Researcher: The site on this target, a DUF5082 domain-containing protein from Bacillota, mixes leucines and isoleucines with glutamates and lysines. How does a helical minibinder cover the greasy side chains while accommodating the charges beside them?

The target sequence is MGVIDVANKKLLYLENLIGQIKEAEEYLVSLKNPALNNKKEVMSDIEIGIPTHFMGSGFFREEGHSRWHKVRLEEDLGIVGIQADIKELVENAVNDRITEMKDELRKSISKLEVDCHE

The starting binder is SEEEERELLILLLRLLKLEWELREGMEDGEETEELKEELIEVMEDILEVFEDPEVREKAEEAMEVLREGGDNEESVEAVKEFYDFVSEKKKQQ

Here is the predicted structure of the unmutated complex.
């Protein structure tokens, strides 16, 4: 309601933003350390999960529900040759997002410093 | 009191700011000793408004890391751990 409530909300916002940056950076580090299978070969397949509307079969039940539809491109579909391109696309998007979040963090901190000195 | 709670929140915001600036200074290879001194000062200020023996112990551990020149990643982690500890104790009160 008052100044204390505003300050608490700002703290939670900043904590969440810092956490998201950390998670994104850890993701990028993980990409440089791929898992190995039992034969000590790099596991390069990609699993894609997309939320989809699954239509149930029950008469007059809900008209479906959301579920994660997941497939492994090579293992389940036989798709090869594109996994590296997808990895690069995701890496670029994550890097761009990290830059955006760091810029937002700097802006938010600068604004709070001015407000707190008053 | 309300004034003490307001002051604690301001100090926690400053702690987050300085922690992030320390992290950025690490990544850019900048000298970070002034930031560490400011962090110690903020932690001491927190102890003045939030009197809790466990918070004091945690602050002394973090300040020791900052003063003894642990590597910068250790310093950032120590600050984050102290911040999280104070935030949790604040919620319990």
């Amino acid at each position: 309601m008052g100044v204390i409530d505003v300050a608490n909300k700002k703290l939670l916002y900043l904590e969440n933003l810092i956490g998201q940056i950390k998670e994104a950076e850890e993701y990028l580090v993980s990409l440089k350390n791929p898992a190995l299978n039992n034969k000590k070969e790099v596991m390069s397949d990609i699993e894609i999960g997309i939320p989809t509307h699954f239509m149930g079969s029950g008469f007059f039940r809900e008209e479906g529900h959301s579920r994660w539809h997941k497939v492994r491109l090579e293992e389940d579909l036989g798709i090869v040759g594109i996994q590296a391109d997808i990895k690069e696309l995701v890496e670029n998007a994550v890097n761009d997002r990290i830059t955006e979040m760091k810029d937002e963090l700097r802006k938010s901190i600068s604004k709070l410093e001015v407000d707190c000195h008053e | 009191s309300e004034e003490e709670e307001r002051e604690l929140l301001i100090l926690l915001l400053r702690l987050l700011k300085l922690e992030w600036e320390l992290r950025e200074g690490m990544e850019d290879g900048e000298e970070t000793e002034e930031l560490k001194e400011e962090l110690i000062e903020v932690m001491e200020d927190i102890l003045e408004v939030f009197e809790d023996p466990e918070v004091r112990e945690k602050a002394e551990e973090a300040m020791e890391v900052l003063r003894e020149g642990g590597d910068n990643e250790e310093s950032v982690e120590a600050v984050k751990e102290f911040y999280d500890f104070v935030s949790e104790k604040k919620k319990q009160q």

Modeller: Every structure and binding effect here is inferred by computation, not observed. The binder lays its first helix along the target's helices, with its fourth helix alongside.

Researcher: If R6K and L9I were the only changes to the starting binder, would binding remain the same?

Modeller: No, it is predicted to increase. In helix 1, K6 rests against target V3 and I4, which the arginine only grazed. I9 keeps target A7 and N8 but gives up I4. Either edit could be responsible, and both carry forward.

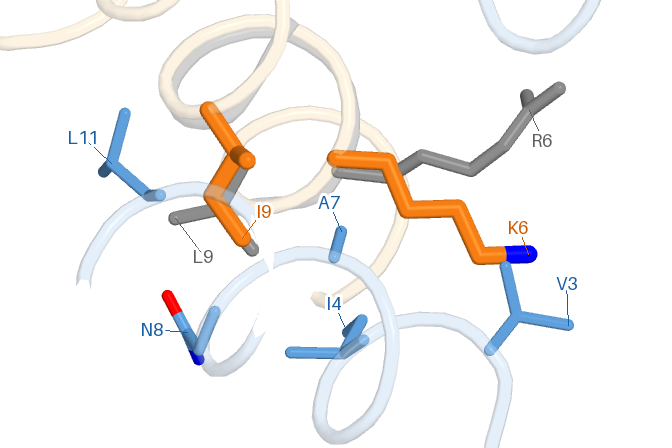
R6K and L9I near target V3, I4, A7 and N8, with old side chains gray, new ones orange and target residues blue. Each close-up shows one of several predicted models, with close polar atoms joined by dashes; only those that persist from model to model count as bonds in the text.

Researcher: Do K6A and I9K disrupt association with the target?

Modeller: Yes, severely, in the prediction, and no reliable pose emerges. Alanine probably cannot reach target V3 and I4, while lysine brings a charge to the snug spot beside target A7. The mutant is dropped.

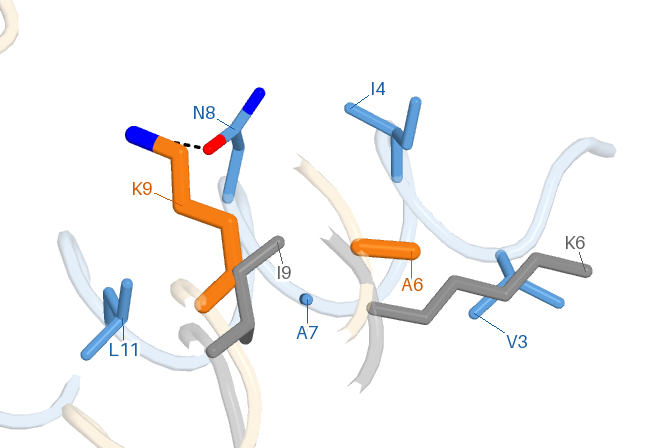
K6A and I9K near target V3, I4, A7 and N8.

Researcher: What is the verdict on L12I with R14V: tighter, looser or the same?

Modeller: Much looser, as modelled, with the pose uncertain. In helix 1, L12 lay against target L11 and R14 brushed target H117. Both replacements branch close to the backbone, which may unsettle the helix. Neither is kept.

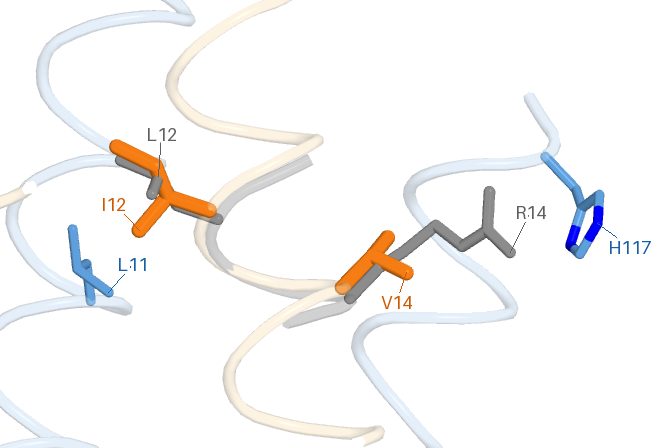
L12I and R14V with target L11 and H117.

Researcher: Will E2D and L16F let the binder engage more strongly?

Modeller: No, less strongly, by prediction, so both are discarded. In helix 1, E2 touched target I4 and L16 touched target L11. Aspartate may fall short or the ring may crowd its neighbours, but there is no dependable pose to check.

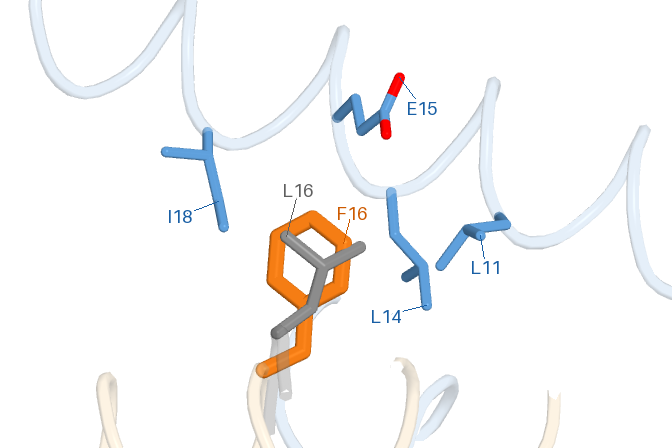
L16F beside target L11, L14, E15 and I18.

Researcher: Rank K6E with L13N against the best design so far. Which binds more strongly?

Modeller: The best design so far is predicted to, and it stays. The mutant's placement is unclear. L13, in helix 1, bridged target L11 and L112, a greasy setting that probably suits asparagine poorly. K6E also reverses a charge beside target V3 and I4.

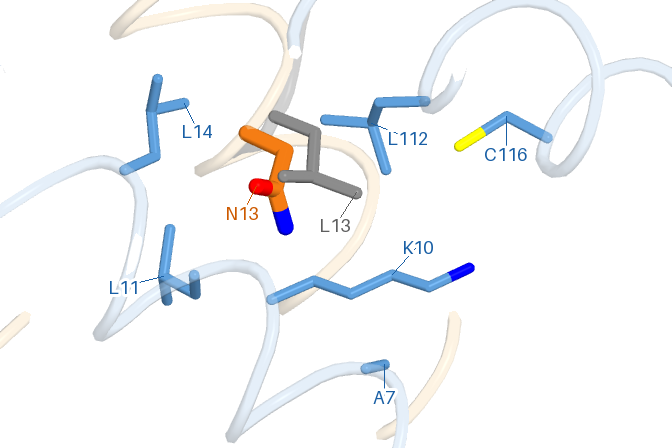
L13N among target L11, L14, L112 and C116.

Researcher: With only R14S and R23G changed, would binding stay the same?

Modeller: Yes, it is expected to stay about level, so neither is adopted. S14 loses the faint touch on target H117. Further along helix 1, G23 gives up contact with target K22 but also removes a positive charge next to it, and those effects may cancel.

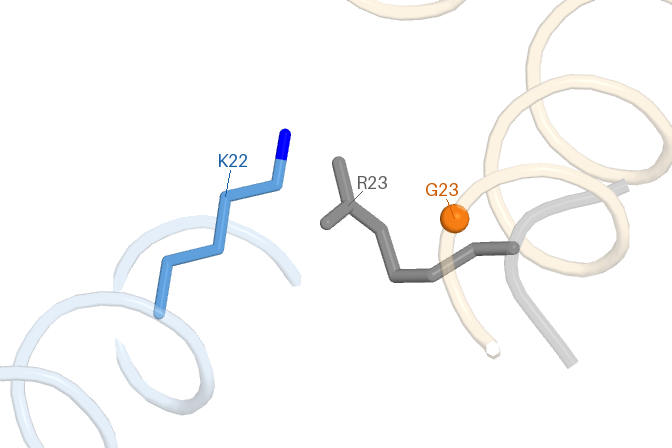
R23G beside target K22.

Researcher: Do E2V and Y83V disrupt association?

Modeller: Yes, the computed association weakens and the pose is doubtful. Y83, in helix 4, leaned on target E15 and hydrogen-bonded to it, and valine has neither that reach nor a hydroxyl. The change beside target I4 could also matter. Both are set aside.

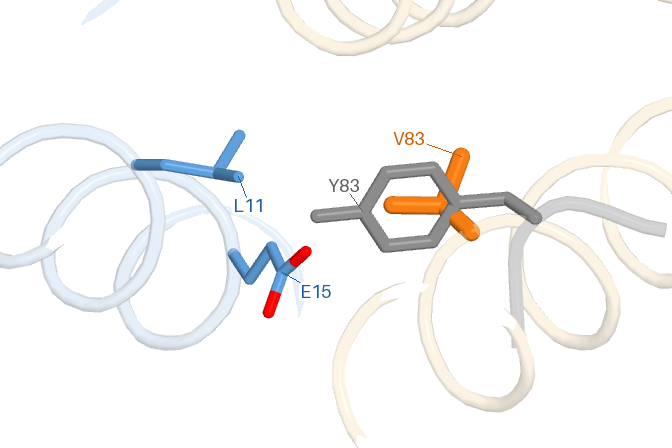
Y83V near target L11 and E15.

Researcher: Tighter, looser or the same for R23D, Y83F and K90H?

Modeller: Far looser in the prediction, with no trustworthy pose, so none survives. F83 cannot hydrogen-bond to target E15, and H90, also in helix 4, may miss the lysine's bond to target N8. D23 could in principle attract target K22, but the three effects cannot be separated.

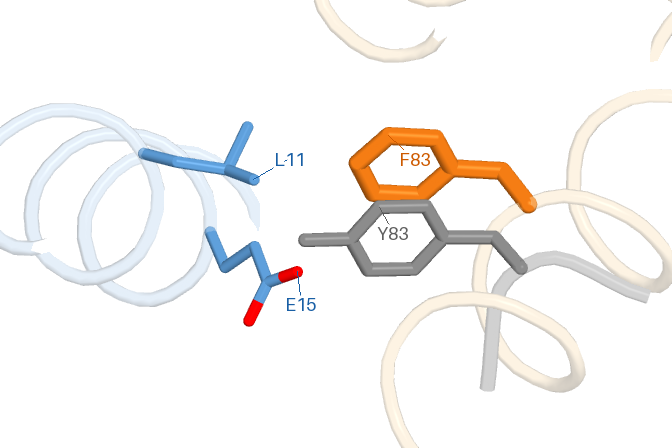
Y83F near target L11 and E15.

Researcher: Will E5W and E24D strengthen engagement?

Modeller: No, the modelled engagement is weaker and its geometry uncertain. In helix 1, E5 touched target I4, where tryptophan may be too bulky. E24 formed a salt bridge with target R106, which a shorter acid might not reach. Both are left behind.

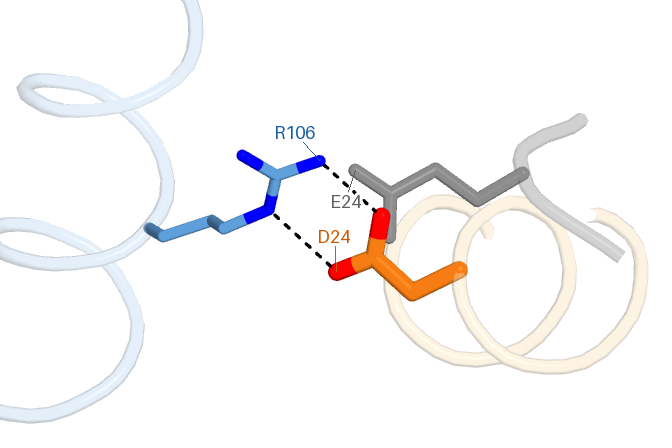
E24D with target R106.

Researcher: Which binds more strongly, I9V with Y83I or the best design so far?

Modeller: The best design so far, according to the prediction, and it is retained. The mutant has no convincing pose. Valine offers less surface to target A7 and N8, and isoleucine removes the ring and hydroxyl that met target E15. Either loss might account for it.

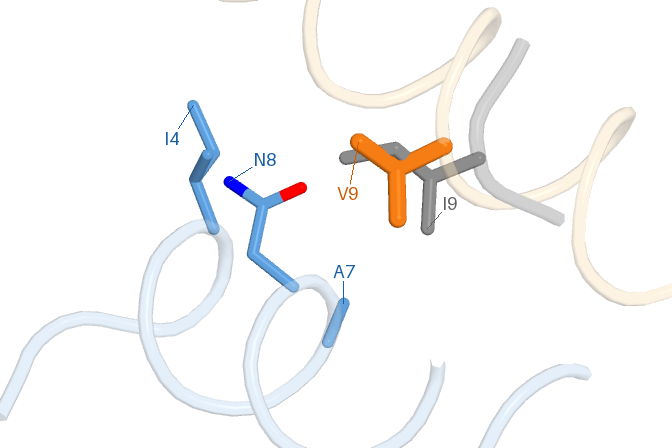
I9V near target I4, A7 and N8.

Researcher: Would L16V and S87F alone leave binding unchanged?

Modeller: No, predicted binding decreases, so they go no further. Valine may pull back from target L11, while phenylalanine adds bulk in helix 4 where serine just skimmed target E15. Without a settled pose, both explanations are tentative.

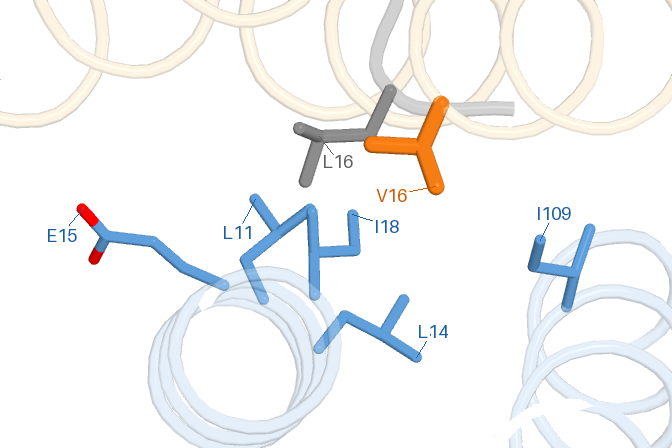
L16V among target L11, L14, E15, I18 and I109.

Researcher: Do K17R and E19D disrupt association?

Modeller: No, it is essentially unaffected in the model. In helix 1, R17 reproduces the lysine's contact with target I109 and its salt bridge with target E113. D19 loses the salt bridge to target K22, which suggests that pairing is dispensable. Neither edit is taken up.

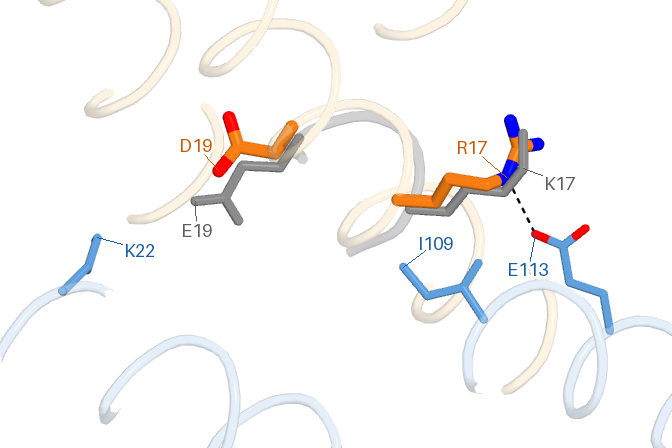
K17R and E19D with target K22, I109 and E113.

Researcher: What is the verdict on R23F with K91M?

Modeller: Tighter, as predicted binding goes, and both carry forward. F23 lies against target K22 without the arginine's repelling charge, plausibly keeping the contact that glycine gave up. M91, in helix 4, makes no lasting contact, though an indirect effect is possible. Binder L13 and L16 also pick up target E113 and E15, respectively.

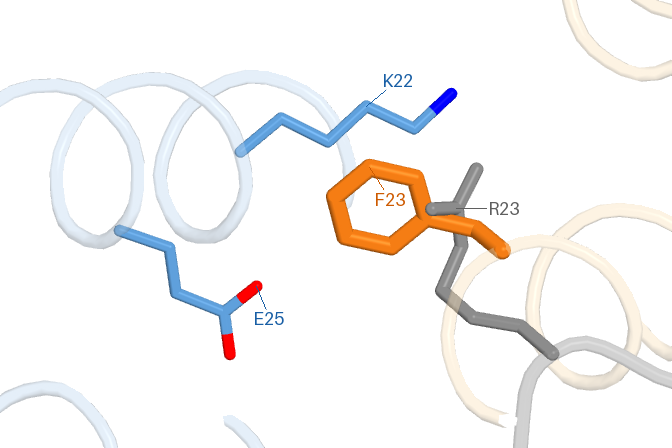
R23F near target K22 and E25.

Researcher: Will E2I and I9D make the binder engage more strongly?

Modeller: No, far less strongly in the prediction, and the pose is unresolved. I9 sat against target A7, N8 and L11, where burying an acid is probably costly. E2I, next to target I4, may contribute too. Both are rejected.

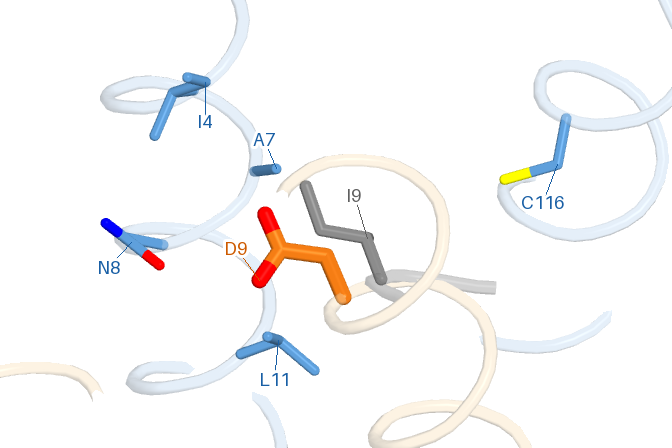
I9D among target I4, A7, N8, L11 and C116.

Researcher: How does E5Q with I10L rank against the best design so far?

Modeller: The mutant appears stronger in the model and takes its place. Q5 keeps the contact with target I4 while shedding a charge. L10, in helix 1, extends from target C116 to H117 as well. That wider coverage may help, though neither edit appears alone.

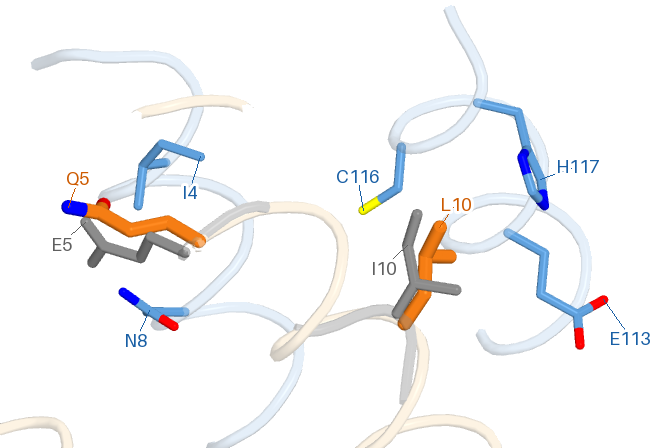
E5Q and I10L with target I4, E113, C116 and H117.

Researcher: If W20F and F23L were the only differences, would binding remain the same?

Modeller: Yes, roughly, by prediction. F20, in helix 1, holds target I21, K102 and L105 but loses the tryptophan's contact with I18. L23 only skims target I18 and K22. Binder E19 and Y83 lose their polar links to target K22 and E15. The contacts don't explain why this costs so little, and W20 and F23 stay.

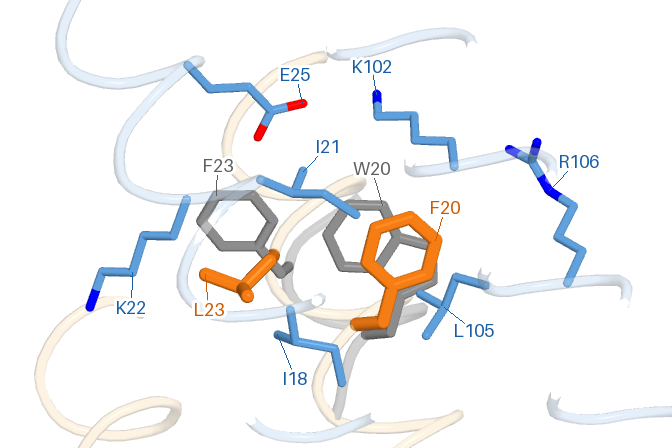
W20F and F23L near target I18, I21, K22, K102 and L105.

Researcher: Do I9L and L10E disrupt association?

Modeller: Yes, the predicted disruption is large. L9 retains target I4 but loses A7 and L11. E10 keeps target C116 but loses H117, and binder K6, L12 and L13 each shed a hydrophobic contact. Leucine at 9 served in the starting binder, so I suspect the new acid, without being able to isolate it. Neither is kept.

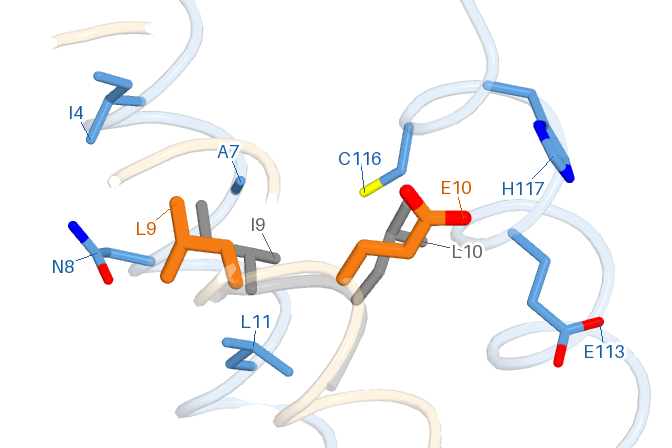
I9L and L10E near target I4, A7, L11, C116 and H117.

Researcher: Tighter, looser or the same with E27M and E64A?

Modeller: Tighter, as computed, and both are adopted. M27, in helix 1, grazes target E25 and V29, where the glutamate had no stable contact. A64, in helix 3, has no regular target partner. Target E15 trades its hydrogen bond with binder Y83 for a salt bridge with binder K80. These small shifts leave the cause unclear.

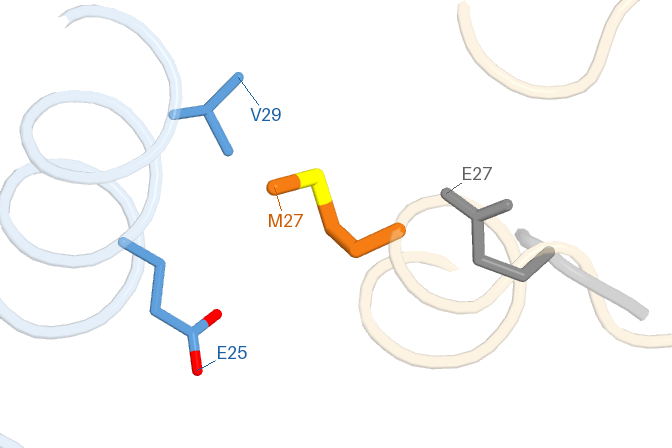
E27M near target E25 and V29, with the old binder overlaid on the new pose.

Researcher: Will F50D, D84V and K90Q let the binder engage more strongly?

Modeller: Yes, more strongly in the prediction, and all three are kept. In helix 4, V84 removes an acid near target E15 and meets target L12. Q90 preserves the hydrogen bond to target N8 and adds packing against N8 and L11. D50, in a loop, makes no consistent contact. Binder Y83 now bonds to the backbone of target L11, while binder L12 and L13 leave that residue. Helix 4 may simply fit better, but no single edit can be credited.

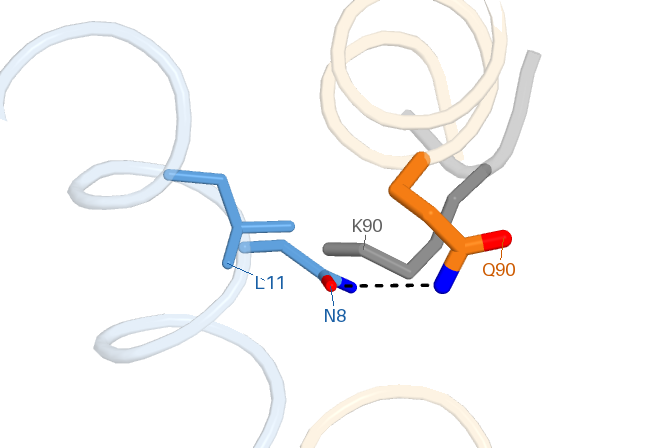
K90Q with target N8 and L11, with the old binder overlaid on the new pose.

Researcher: Which design comes out best overall?

Modeller: That last mutant, which is predicted to bind far better than the start and has a confidently modelled interface.

Its sequence is SEEEQKELILLLLRLLKLEWELFEGMMDGEETEELKEELIEVMEDILEVDEDPEVREKAEEAMAVLREGGDNEESVEAVKEFYVFVSEKQMQQ

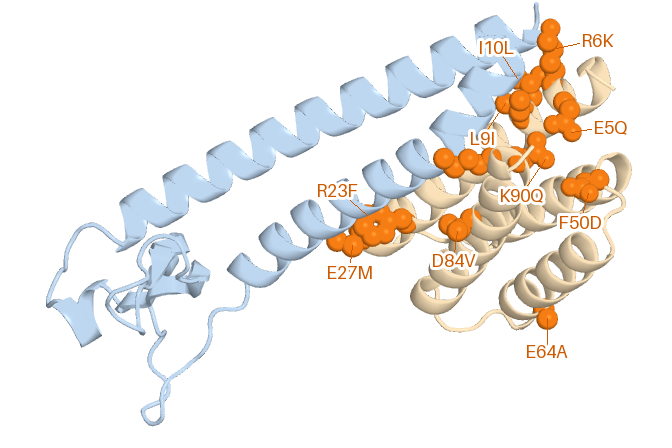
The final complex, with the target pale blue, the binder pale orange and side chains that differ from the start as orange spheres.

Researcher: So what does this target want from a binder?

Modeller: The predictions favor a hydrophobic stripe on helix 1, with binder I9 against target I4 and A7, L10 against C116 and H117, L13 against L112, and L16 against L14 and I18. Further along, they favor an aromatic ring at binder 20 over target L105, an uncharged ring at 23 against target K22, and long charged side chains at 17 and 24 to pair with target E113 and K102. On helix 4, they favor binder Y83 by target L11 and E15, a small hydrophobe at 84 for target L12, and glutamine at 90 for target N8.

They argue against charges at binder 9 and 10, a polar residue at 13, resizing L16 and replacing Y83. Because the edits come in groups, each of these preferences is an inference.